# Redesigning a minibinder for a Desulfovibrio piger antirestriction protein

Target, an antirestriction protein from Desulfovibrio piger: MQIKDSIVAREAMMTSIIKHFGEVAPMVEHNVFSWMNFLSEDYDGGMWDYHELSNGGFYMTPPAGMYKVHQKGNMFCEVISAQLAGIIATYFSLYSLSLRDYEDAEFYYKYICLLNEYIDQLDPKSRKLVLSALD

Starting binder: MEKFKKYESPEEIIEALKKRYNEFMEMYENNDKEAAKERFKEFLEAILEYLKEEQGLTEEEVKEIKEGLLKFI

Predicted complex (target, then binder):
């Protein structure tokens, strides 16, 4: 079954992120921004989009464009789309929160698993880029 | 249906949200903390509405929680 990716309308963004993450939504959002800033010198802020996935997943994307993403831990360094950069930054945000907040770890892991399902359906080149960055 | 722990009282919610506020503020440098407070306040109304619906809070309970948090923030 193919997972549908829908951009959340501006007026529904707060409702969307709170519905997914409740009281930890501020931390999730900010941690995504922090990861994006860490991963890419090209990132200079701007208006992000929220994505609802039809499997129940969620991720965020930076402003449209291309980003040089440098994951220093595994030597990944590639110029990739805002969509892929957003998937990577969201993944790292959820993963790092899952390690720091043991009490909520199962909840964050649920969303990581939903995002993994979406990553698996990406075209082979995009999937390889994302998985290489996350390795 | 439940994203996180079901709370047993307004007092427990206040303490949980104080903890979340402190966690959020730790993510910011000192010169960014005023903007961080304002961003958290933007989330707070929606978080309280979410908790009201998910946990069956009364309007008085929501008011109590909001007042307790705003004194702390």
């Amino acid at each position: 079954m193919q997972i549908k990716d829908s951009i959340v309308a501006r007026e529904a963004m707060m409702t969307s992120i709170i519905k997914h993450f409740g009281e930890v939504a501020p931390m999730v959002e900010h941690n995504v921004f922090s990861w994006m800033n860490f991963l890419s010198e090209d990132y200079d802020g701007g208006m992000w989009d929220y994505h609802e996935l039809s499997n129940g997943g969620f991720y965020m994307t930076p402003p449209a464009g291309m980003y040089k993403v440098h994951q220093k831990g595994n030597m990944f360094c590639e110029v990739i789309s805002a969509q892929l950069a957003g998937i990577i930054a969201t993944y790292f945000s959820l993963y790092s929160l899952s390690l720091r907040d043991y009490e909520d770890a199962e909840f964050y892991y649920k969303y990581i698993c939903l995002l993994n399902e979406y990553i698996d359906q990406l075209d082979p080149k995009s999937r390889k880029l994302v998985l290489s960055a996350l390795d | 249906m439940e994203k996180f722990k079901k709370y047993e009282s307004p007092e427990e919610i206040i303490e949980a949200l104080k903890k979340r506020y402190n966690e959020f503020m730790e993510m910011y440098e000192n010169n960014d903390k005023e903007a961080a407070k304002e961003r958290f306040k933007e989330f707070l109304e929606a978080i309280l509405e979410y908790l009201k619906e998910e946990q069956g809070l009364t309007e008085e309970e929501v008011k109590e929680i909001k007042e307790g948090l705003l004194k702390f923030i």

All the structures and binding effects described here were predicted by computation, and none was measured.

## Trial 1

Phe24→Met + Phe40→Val was expected to be a much weaker binder than the starting design, our first baseline. The two rings, one from each of the binder's first two helices, had rested on the target's Pro26. Met24 kept that contact but lost the target's Met27, and Val40 had no stable partner. Proline stacks well against aromatic rings, so removing both probably left it poorly covered.

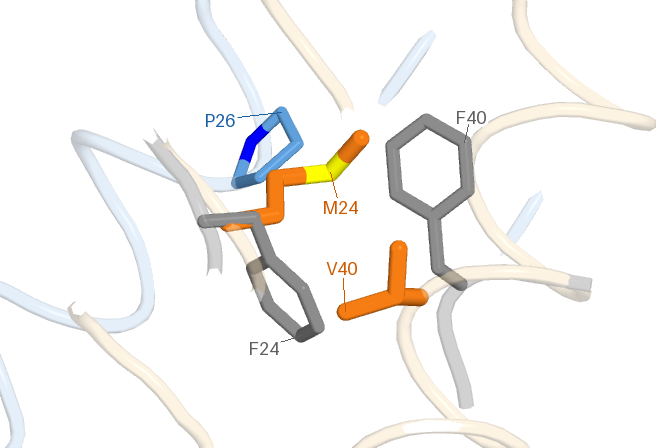
Phe24→Met + Phe40→Val near the target's Pro26, with the old binder overlaid on the new pose, old side chains gray, new ones orange and target residues blue. In every panel, a dashed line is a polar contact in that particular model; a bond that most other predictions lack is treated as absent in the text.

## Trial 2

Arg20→Met, in the first helix, gave a design expected to bind more weakly. The arginine had lain across the target's Glu23, Val24 and Met27 and formed salt bridges with its Glu23, Asp101 and Asp104. Methionine kept only the packing against Glu23 and Val24. Leaving this acidic patch without a positive partner was the likely cost.

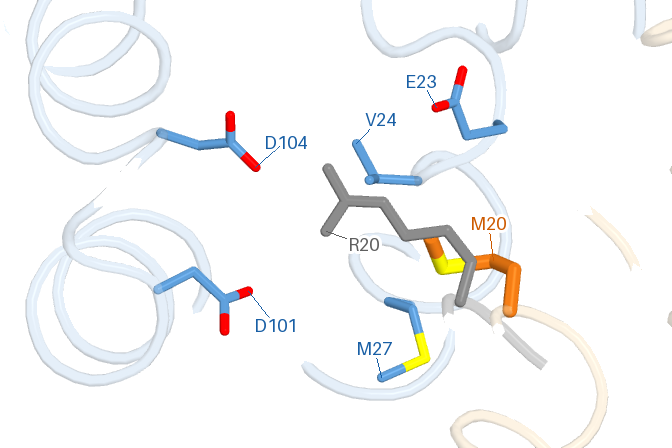
Arg20→Met beside the target's Glu23, Val24, Met27, Asp101 and Asp104.

## Trial 3

Lys3→Pro + Arg20→Gly was also expected to be a weaker binder. In the N-terminal loop, Pro3 gave up a hydrogen bond to the backbone of the target's Lys19, kept its Phe107 and added its Phe21. Gly20 only grazed the target's Met27. The salt bridges were gone again, and glycine may also have loosened the helix.

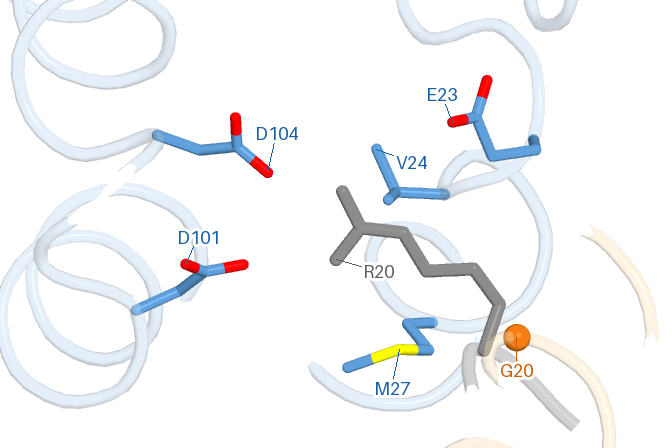
Arg20→Gly with the target's Glu23, Val24, Met27, Asp101 and Asp104.

## Trial 4

With Phe4→Leu, the design was expected to be a stronger binder, and it became the baseline. Leucine held the ring's contacts with the target's Val24, Asp104 and Phe107 but dropped Glu23. The binder's Arg20 lost its salt bridge to that glutamate, while the backbone of its Glu2 gained a hydrogen bond to the target's Lys110. Perhaps the smaller side chain let the loop settle more comfortably.

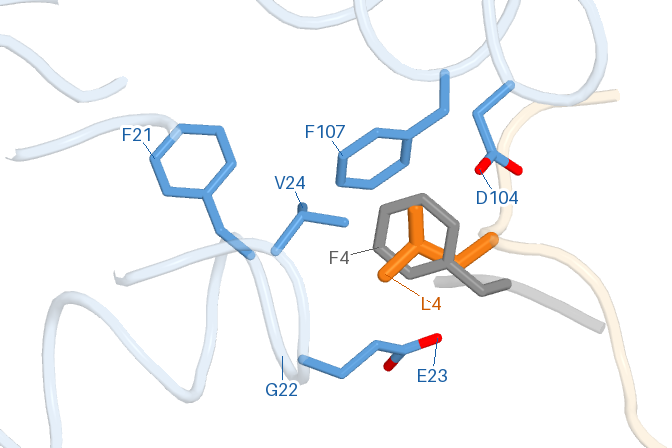
Phe4→Leu among the target's Glu23, Val24, Asp104 and Phe107.

## Trial 5

Leu4→Asn + Tyr7→Arg was expected to bind more weakly than the new baseline. Neither new loop residue kept a lasting hold on the target. Leu4's packing disappeared, as did Tyr7's hydrogen bond to the target's Glu23. Polar asparagine was probably a poor match for the target's Val24 and Phe107, though either swap could have been responsible.

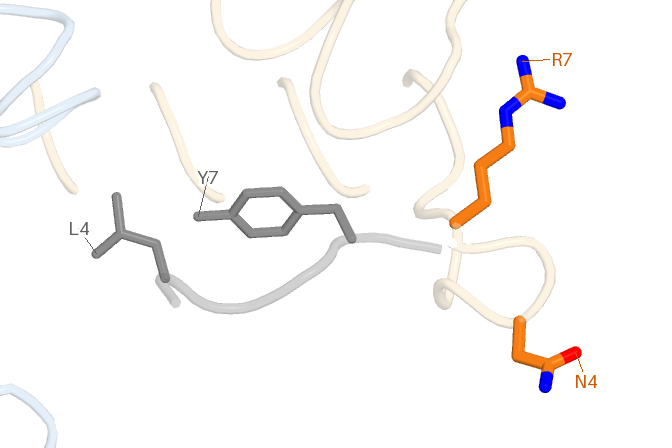
Leu4→Asn + Tyr7→Arg, with the old binder overlaid on the new pose and no target residue near enough to draw.

## Trial 6

Ala46→Leu + Ile47→Lys produced what was expected to be a much weaker binder. On the second helix, Ala46 had sat against the target's Met14 and Ile18, and Ile47 against its Glu23 and Pro26. The variant could not be placed reliably, so its contacts are unknown. Added bulk at 46 or charge at 47 may have disrupted this largely hydrophobic surface.

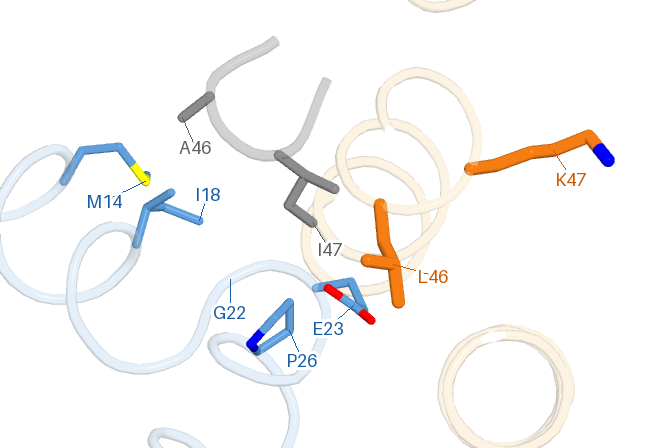
Ala46→Leu + Ile47→Lys, overlaid on the earlier design's pose, near the target's Met14, Ile18, Glu23 and Pro26.

## Trial 7

For Lys5→Arg + Tyr50→Glu, the expectation was a weaker binder. Arg5 lost the backbone hydrogen bond that Lys5 had made to the target's Asp104. On the second helix, Glu50 still met the target's Ile18 but no longer its Gly22. A carboxylate seems a poor substitute for a ring on this nonpolar spot.

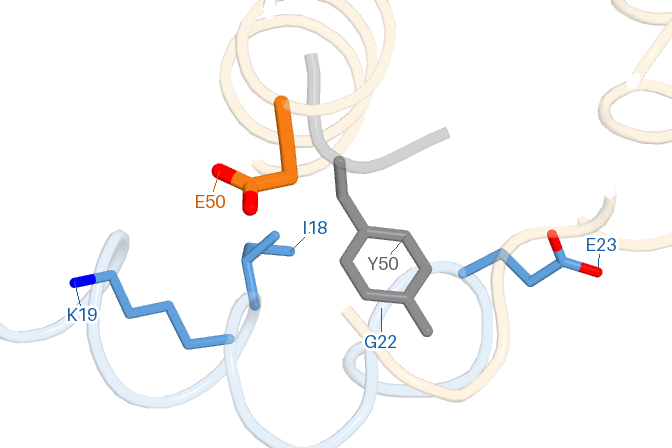
Tyr50→Glu near the target's Ile18, Lys19, Gly22 and Glu23.

## Trial 8

Glu2→Ala + Phe43→Trp was expected to bind about as well as the baseline and was not kept. Ala2 retained the hydrogen bond to the target's Lys110, which needs only backbone. On the second helix, Trp43 kept the target's Met14, Ile18, Ala25 and Pro26 and added Ile17 and Glu29. There was apparently room for a larger ring, but the pair brought no net gain.

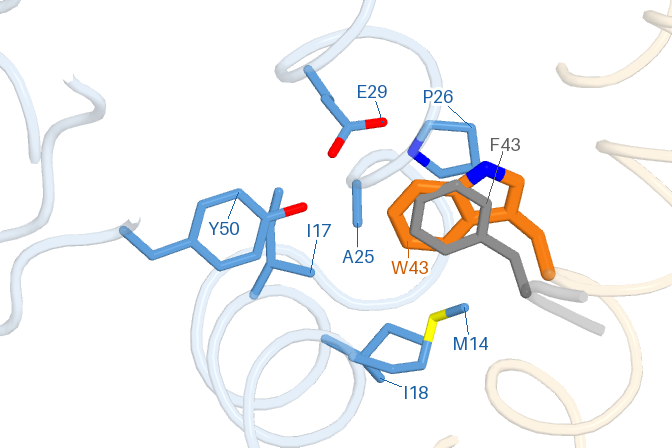
Phe43→Trp against the target's Met14, Ile17, Ile18, Ala25, Pro26 and Glu29.

## Trial 9

A much weaker binder was expected from Lys5→Thr + Arg20→Lys. Lys20 preserved the salt bridges to the target's Asp101 and Asp104, so lost charge was not the explanation. Thr5 gave up the backbone bond to that Asp104, and the binder's Leu4 left the target's Val24 and Asp104. The loop rearrangement may have contributed, but the contacts hardly explain so large a drop.

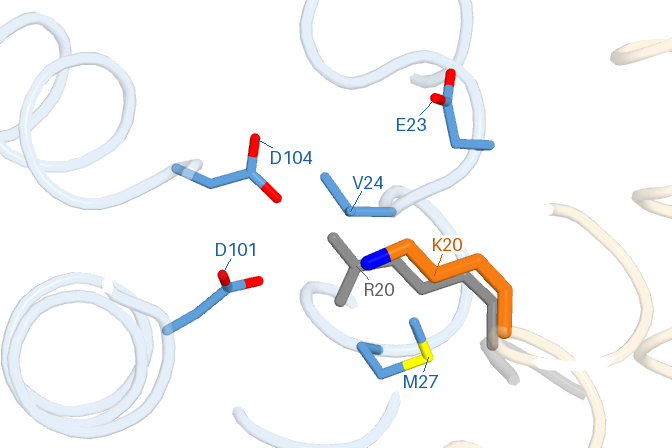
Arg20→Lys facing the target's Glu23, Val24, Met27, Asp101 and Asp104.

## Trial 10

Glu2→Lys + Glu42→Lys was expected to be a weaker binder. Lys2 kept the backbone bond to the target's Lys110 but packed against its Glu106 and Phe107 instead. Position 42, on the second helix, only brushed the target's Met14 before and after. These small shifts offered no clear explanation.

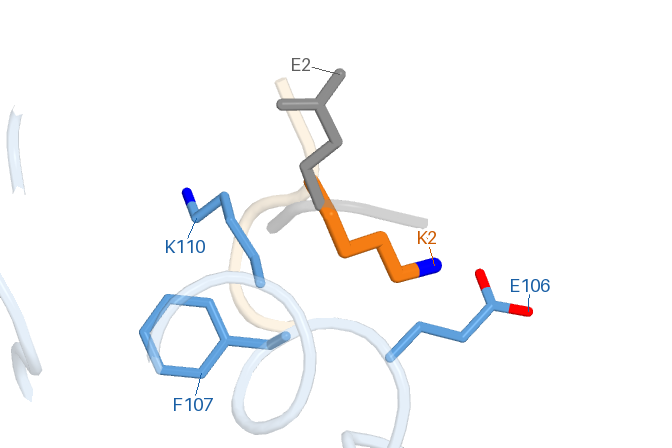
Glu2→Lys beside the target's Glu106, Phe107 and Lys110.

## Trial 11

Lys3→Arg made for a design expected to bind more weakly. Where lysine had skimmed the target's Asp104 and Phe107, arginine lay against Phe107 and formed salt bridges to the target's Glu23 and Asp104. Meanwhile the binder's Glu2 lost its hydrogen bond, and its Leu4 left the target's Val24 and Asp104. With the binder's Arg20 already serving this acidic patch, the new bridges may have added too little to compensate.

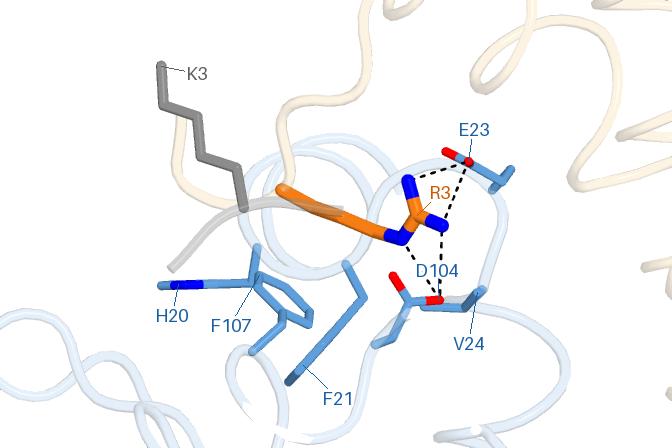
Lys3→Arg among the target's Phe21, Glu23, Val24, Asp104 and Phe107.

## Trial 12

Arg39→Val + Tyr50→Ile, both on the second helix, was expected to be a weaker binder. Valine could not replace Arg39's salt bridge to the target's Glu29, and Ile50 kept the target's Ile18 but lost its Gly22. Either the missing charge or the shorter reach could have mattered.

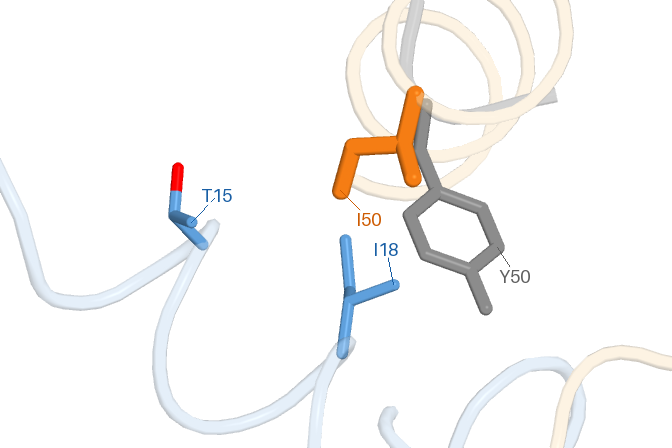
Tyr50→Ile near the target's Thr15 and Ile18, with the old binder overlaid on the new pose.

## Trial 13

With Lys3→Gly + Ile47→Arg, a much weaker binder was expected. Gly3 had little contact, like the lysine before it. Arg47 left the target's Pro26, lay along its Ile18 and Gly22, and formed a salt bridge with its Glu23. Both designs with a positive charge at 47 fared badly, suggesting a hydrophobic preference, although each carried another swap.

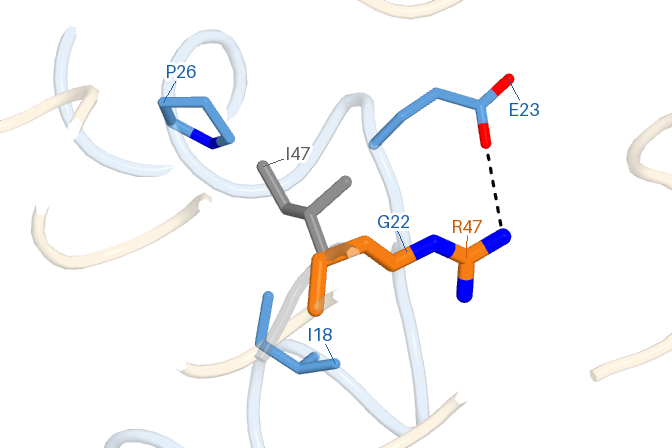
Ile47→Arg with the target's Ile18, Gly22, Glu23 and Pro26.

## Trial 14

Phe24→Glu was expected to bind more weakly. Glutamate still touched the target's Pro26 and Met27, but the binder's own Met27 lost its packing against the target's His30. The likely problem was chemistry: a charged group had replaced a ring against two nonpolar side chains.

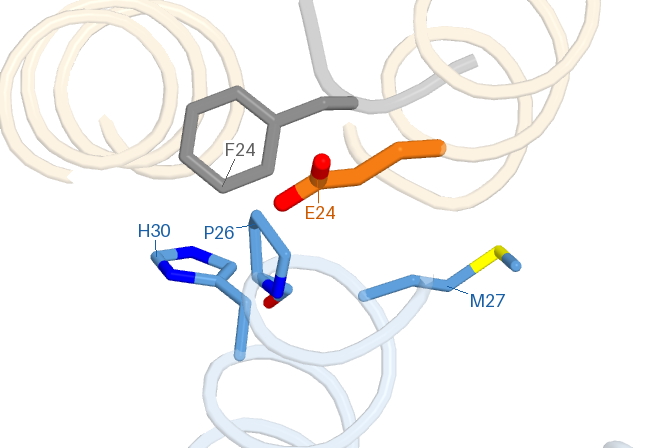
Phe24→Glu against the target's Pro26, Met27 and His30.

## Trial 15

Leu4→Trp + Met27→Ile gave what was expected to be a much weaker binder. Trp4 kept the target's Val24 and Phe107 but traded Asp104 for Glu23. On the first helix, Ile27 no longer reached the target's Asn31, and the neighbouring Tyr28 lost its hydrogen bond to the target's His30. Bulk at 4 may have hurt, in keeping with leucine outdoing phenylalanine, but so may branching at 27.

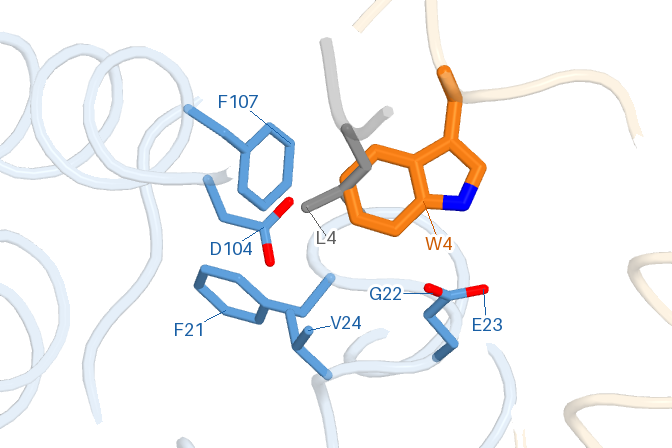
Leu4→Trp among the target's Glu23, Val24, Asp104 and Phe107.

## Trial 16

For Lys3→Asn, the expectation was again a weaker binder. Asparagine rested on the target's Phe107 but could offer no salt bridge. The binder's Glu2 lost its hydrogen bond and its Leu4 left the target's Val24 and Asp104. A new salt bridge from the binder's Lys19 to the target's Glu103 apparently did not make up the difference.

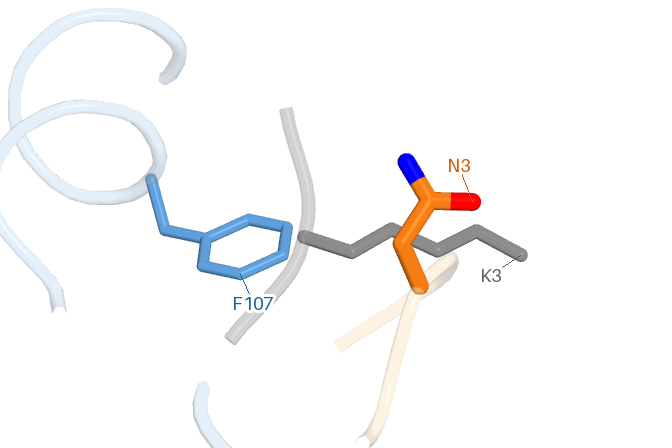
Lys3→Asn next to the target's Phe107.

## Trial 17

Tyr28→Glu, in the loop after the first helix, was expected to leave binding about the same and was not adopted. Like tyrosine, glutamate lay against the target's His30 and hydrogen-bonded to it. A polar partner seemed sufficient here, with or without a ring.

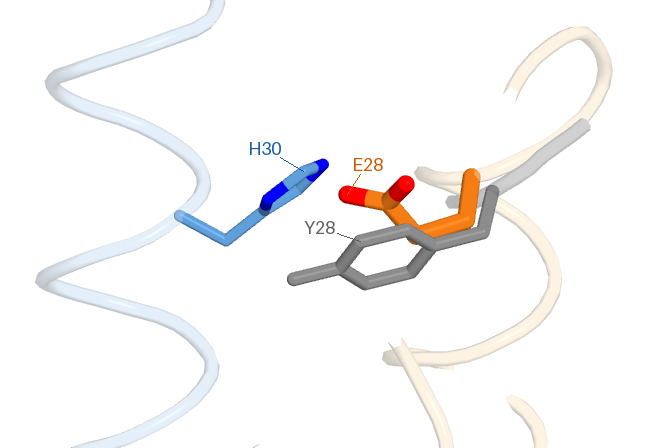
Tyr28→Glu beside the target's His30.

## Trial 18

Lys3→Arg + Arg20→Ala was expected to be a stronger binder and became the baseline. Ala20 surrendered the salt bridges to the target's Asp101 and Asp104 and simply touched its Glu23. Arg3 bridged the target's Glu23 and Asp104 and packed against its Phe21, Glu23, Val24 and Phe107, while the binder's Leu4 moved to the target's Gly22.

Arg3 alone had hurt in trial 11, with the same loss of earlier loop contacts, so Ala20 made the difference in this setting. The two arginines had probably competed for one patch, and shortening residue 20 let Arg3 settle in. Ala20 was never tried alone.

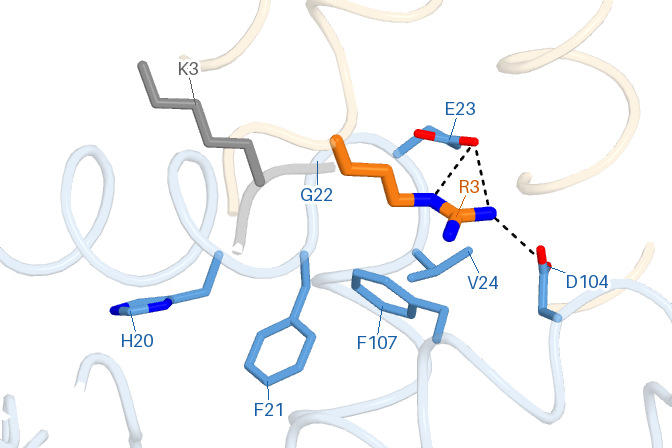
Lys3→Arg among the target's Phe21, Glu23, Val24, Asp104 and Phe107, with the old binder overlaid on the new pose.

## Trial 19

Phe43→Arg + Tyr50→His was expected to bind much more weakly than this baseline. Arg43 gained a salt bridge to the target's Glu29 but lost its Ala25. Tyr50 had by now covered the target's Thr15, Ile18 and Lys19, whereas histidine reached only Ile18. The new charge pair probably could not repay the lost aromatic packing.

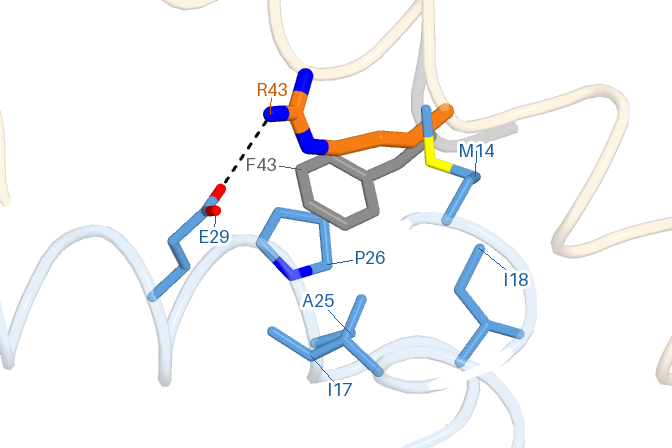
Phe43→Arg near the target's Met14, Ile18, Ala25, Pro26 and Glu29.

## The best design

The design from trial 18, carrying Lys3→Arg + Phe4→Leu + Arg20→Ala, was the best overall. It had a confidently modelled interface and was expected to be a much stronger binder than the starting design.

Final sequence: MERLKKYESPEEIIEALKKAYNEFMEMYENNDKEAAKERFKEFLEAILEYLKEEQGLTEEEVKEIKEGLLKFI

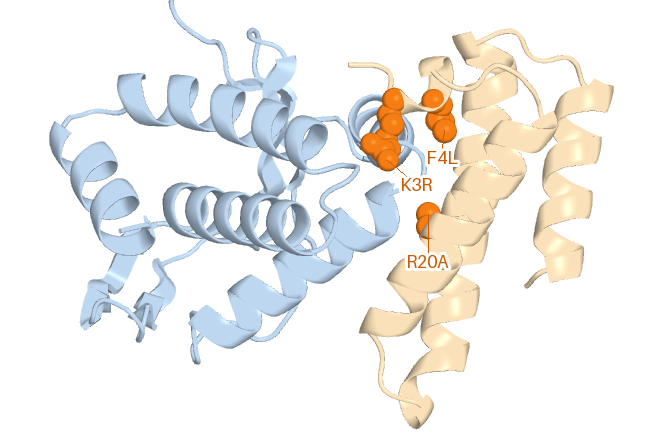
The final complex, with the target pale blue, the binder pale orange and side chains that differ from the start shown as orange spheres.

## What this target wants

The predictions favored hydrophobic cover over the target's Met14, Ile18, Ala25, Pro26 and Met27. The binder supplied it through rings at 24, 40, 43 and 50, a small Ala46 and an aliphatic Ile47. Designs with charge at 24, 43, 47 or 50 all fared worse, even when they gained a salt bridge, though only position 24 was tested alone.

At the target's acidic patch around Glu23 and Asp104, the predictions favored one well-seated arginine, best placed at binder position 3 with alanine at 20. Arginines at both positions, or no positive charge at either, were disfavored. Leucine was preferred to phenylalanine at position 4.

Around the edges, the best design kept Tyr7 on the target's Glu23, Arg39 on its Glu29 and Met27 against its His30 and Asn31, although none was changed alone. At binder position 28, the predictions accepted either tyrosine or glutamate as a hydrogen-bonding partner for the target's His30.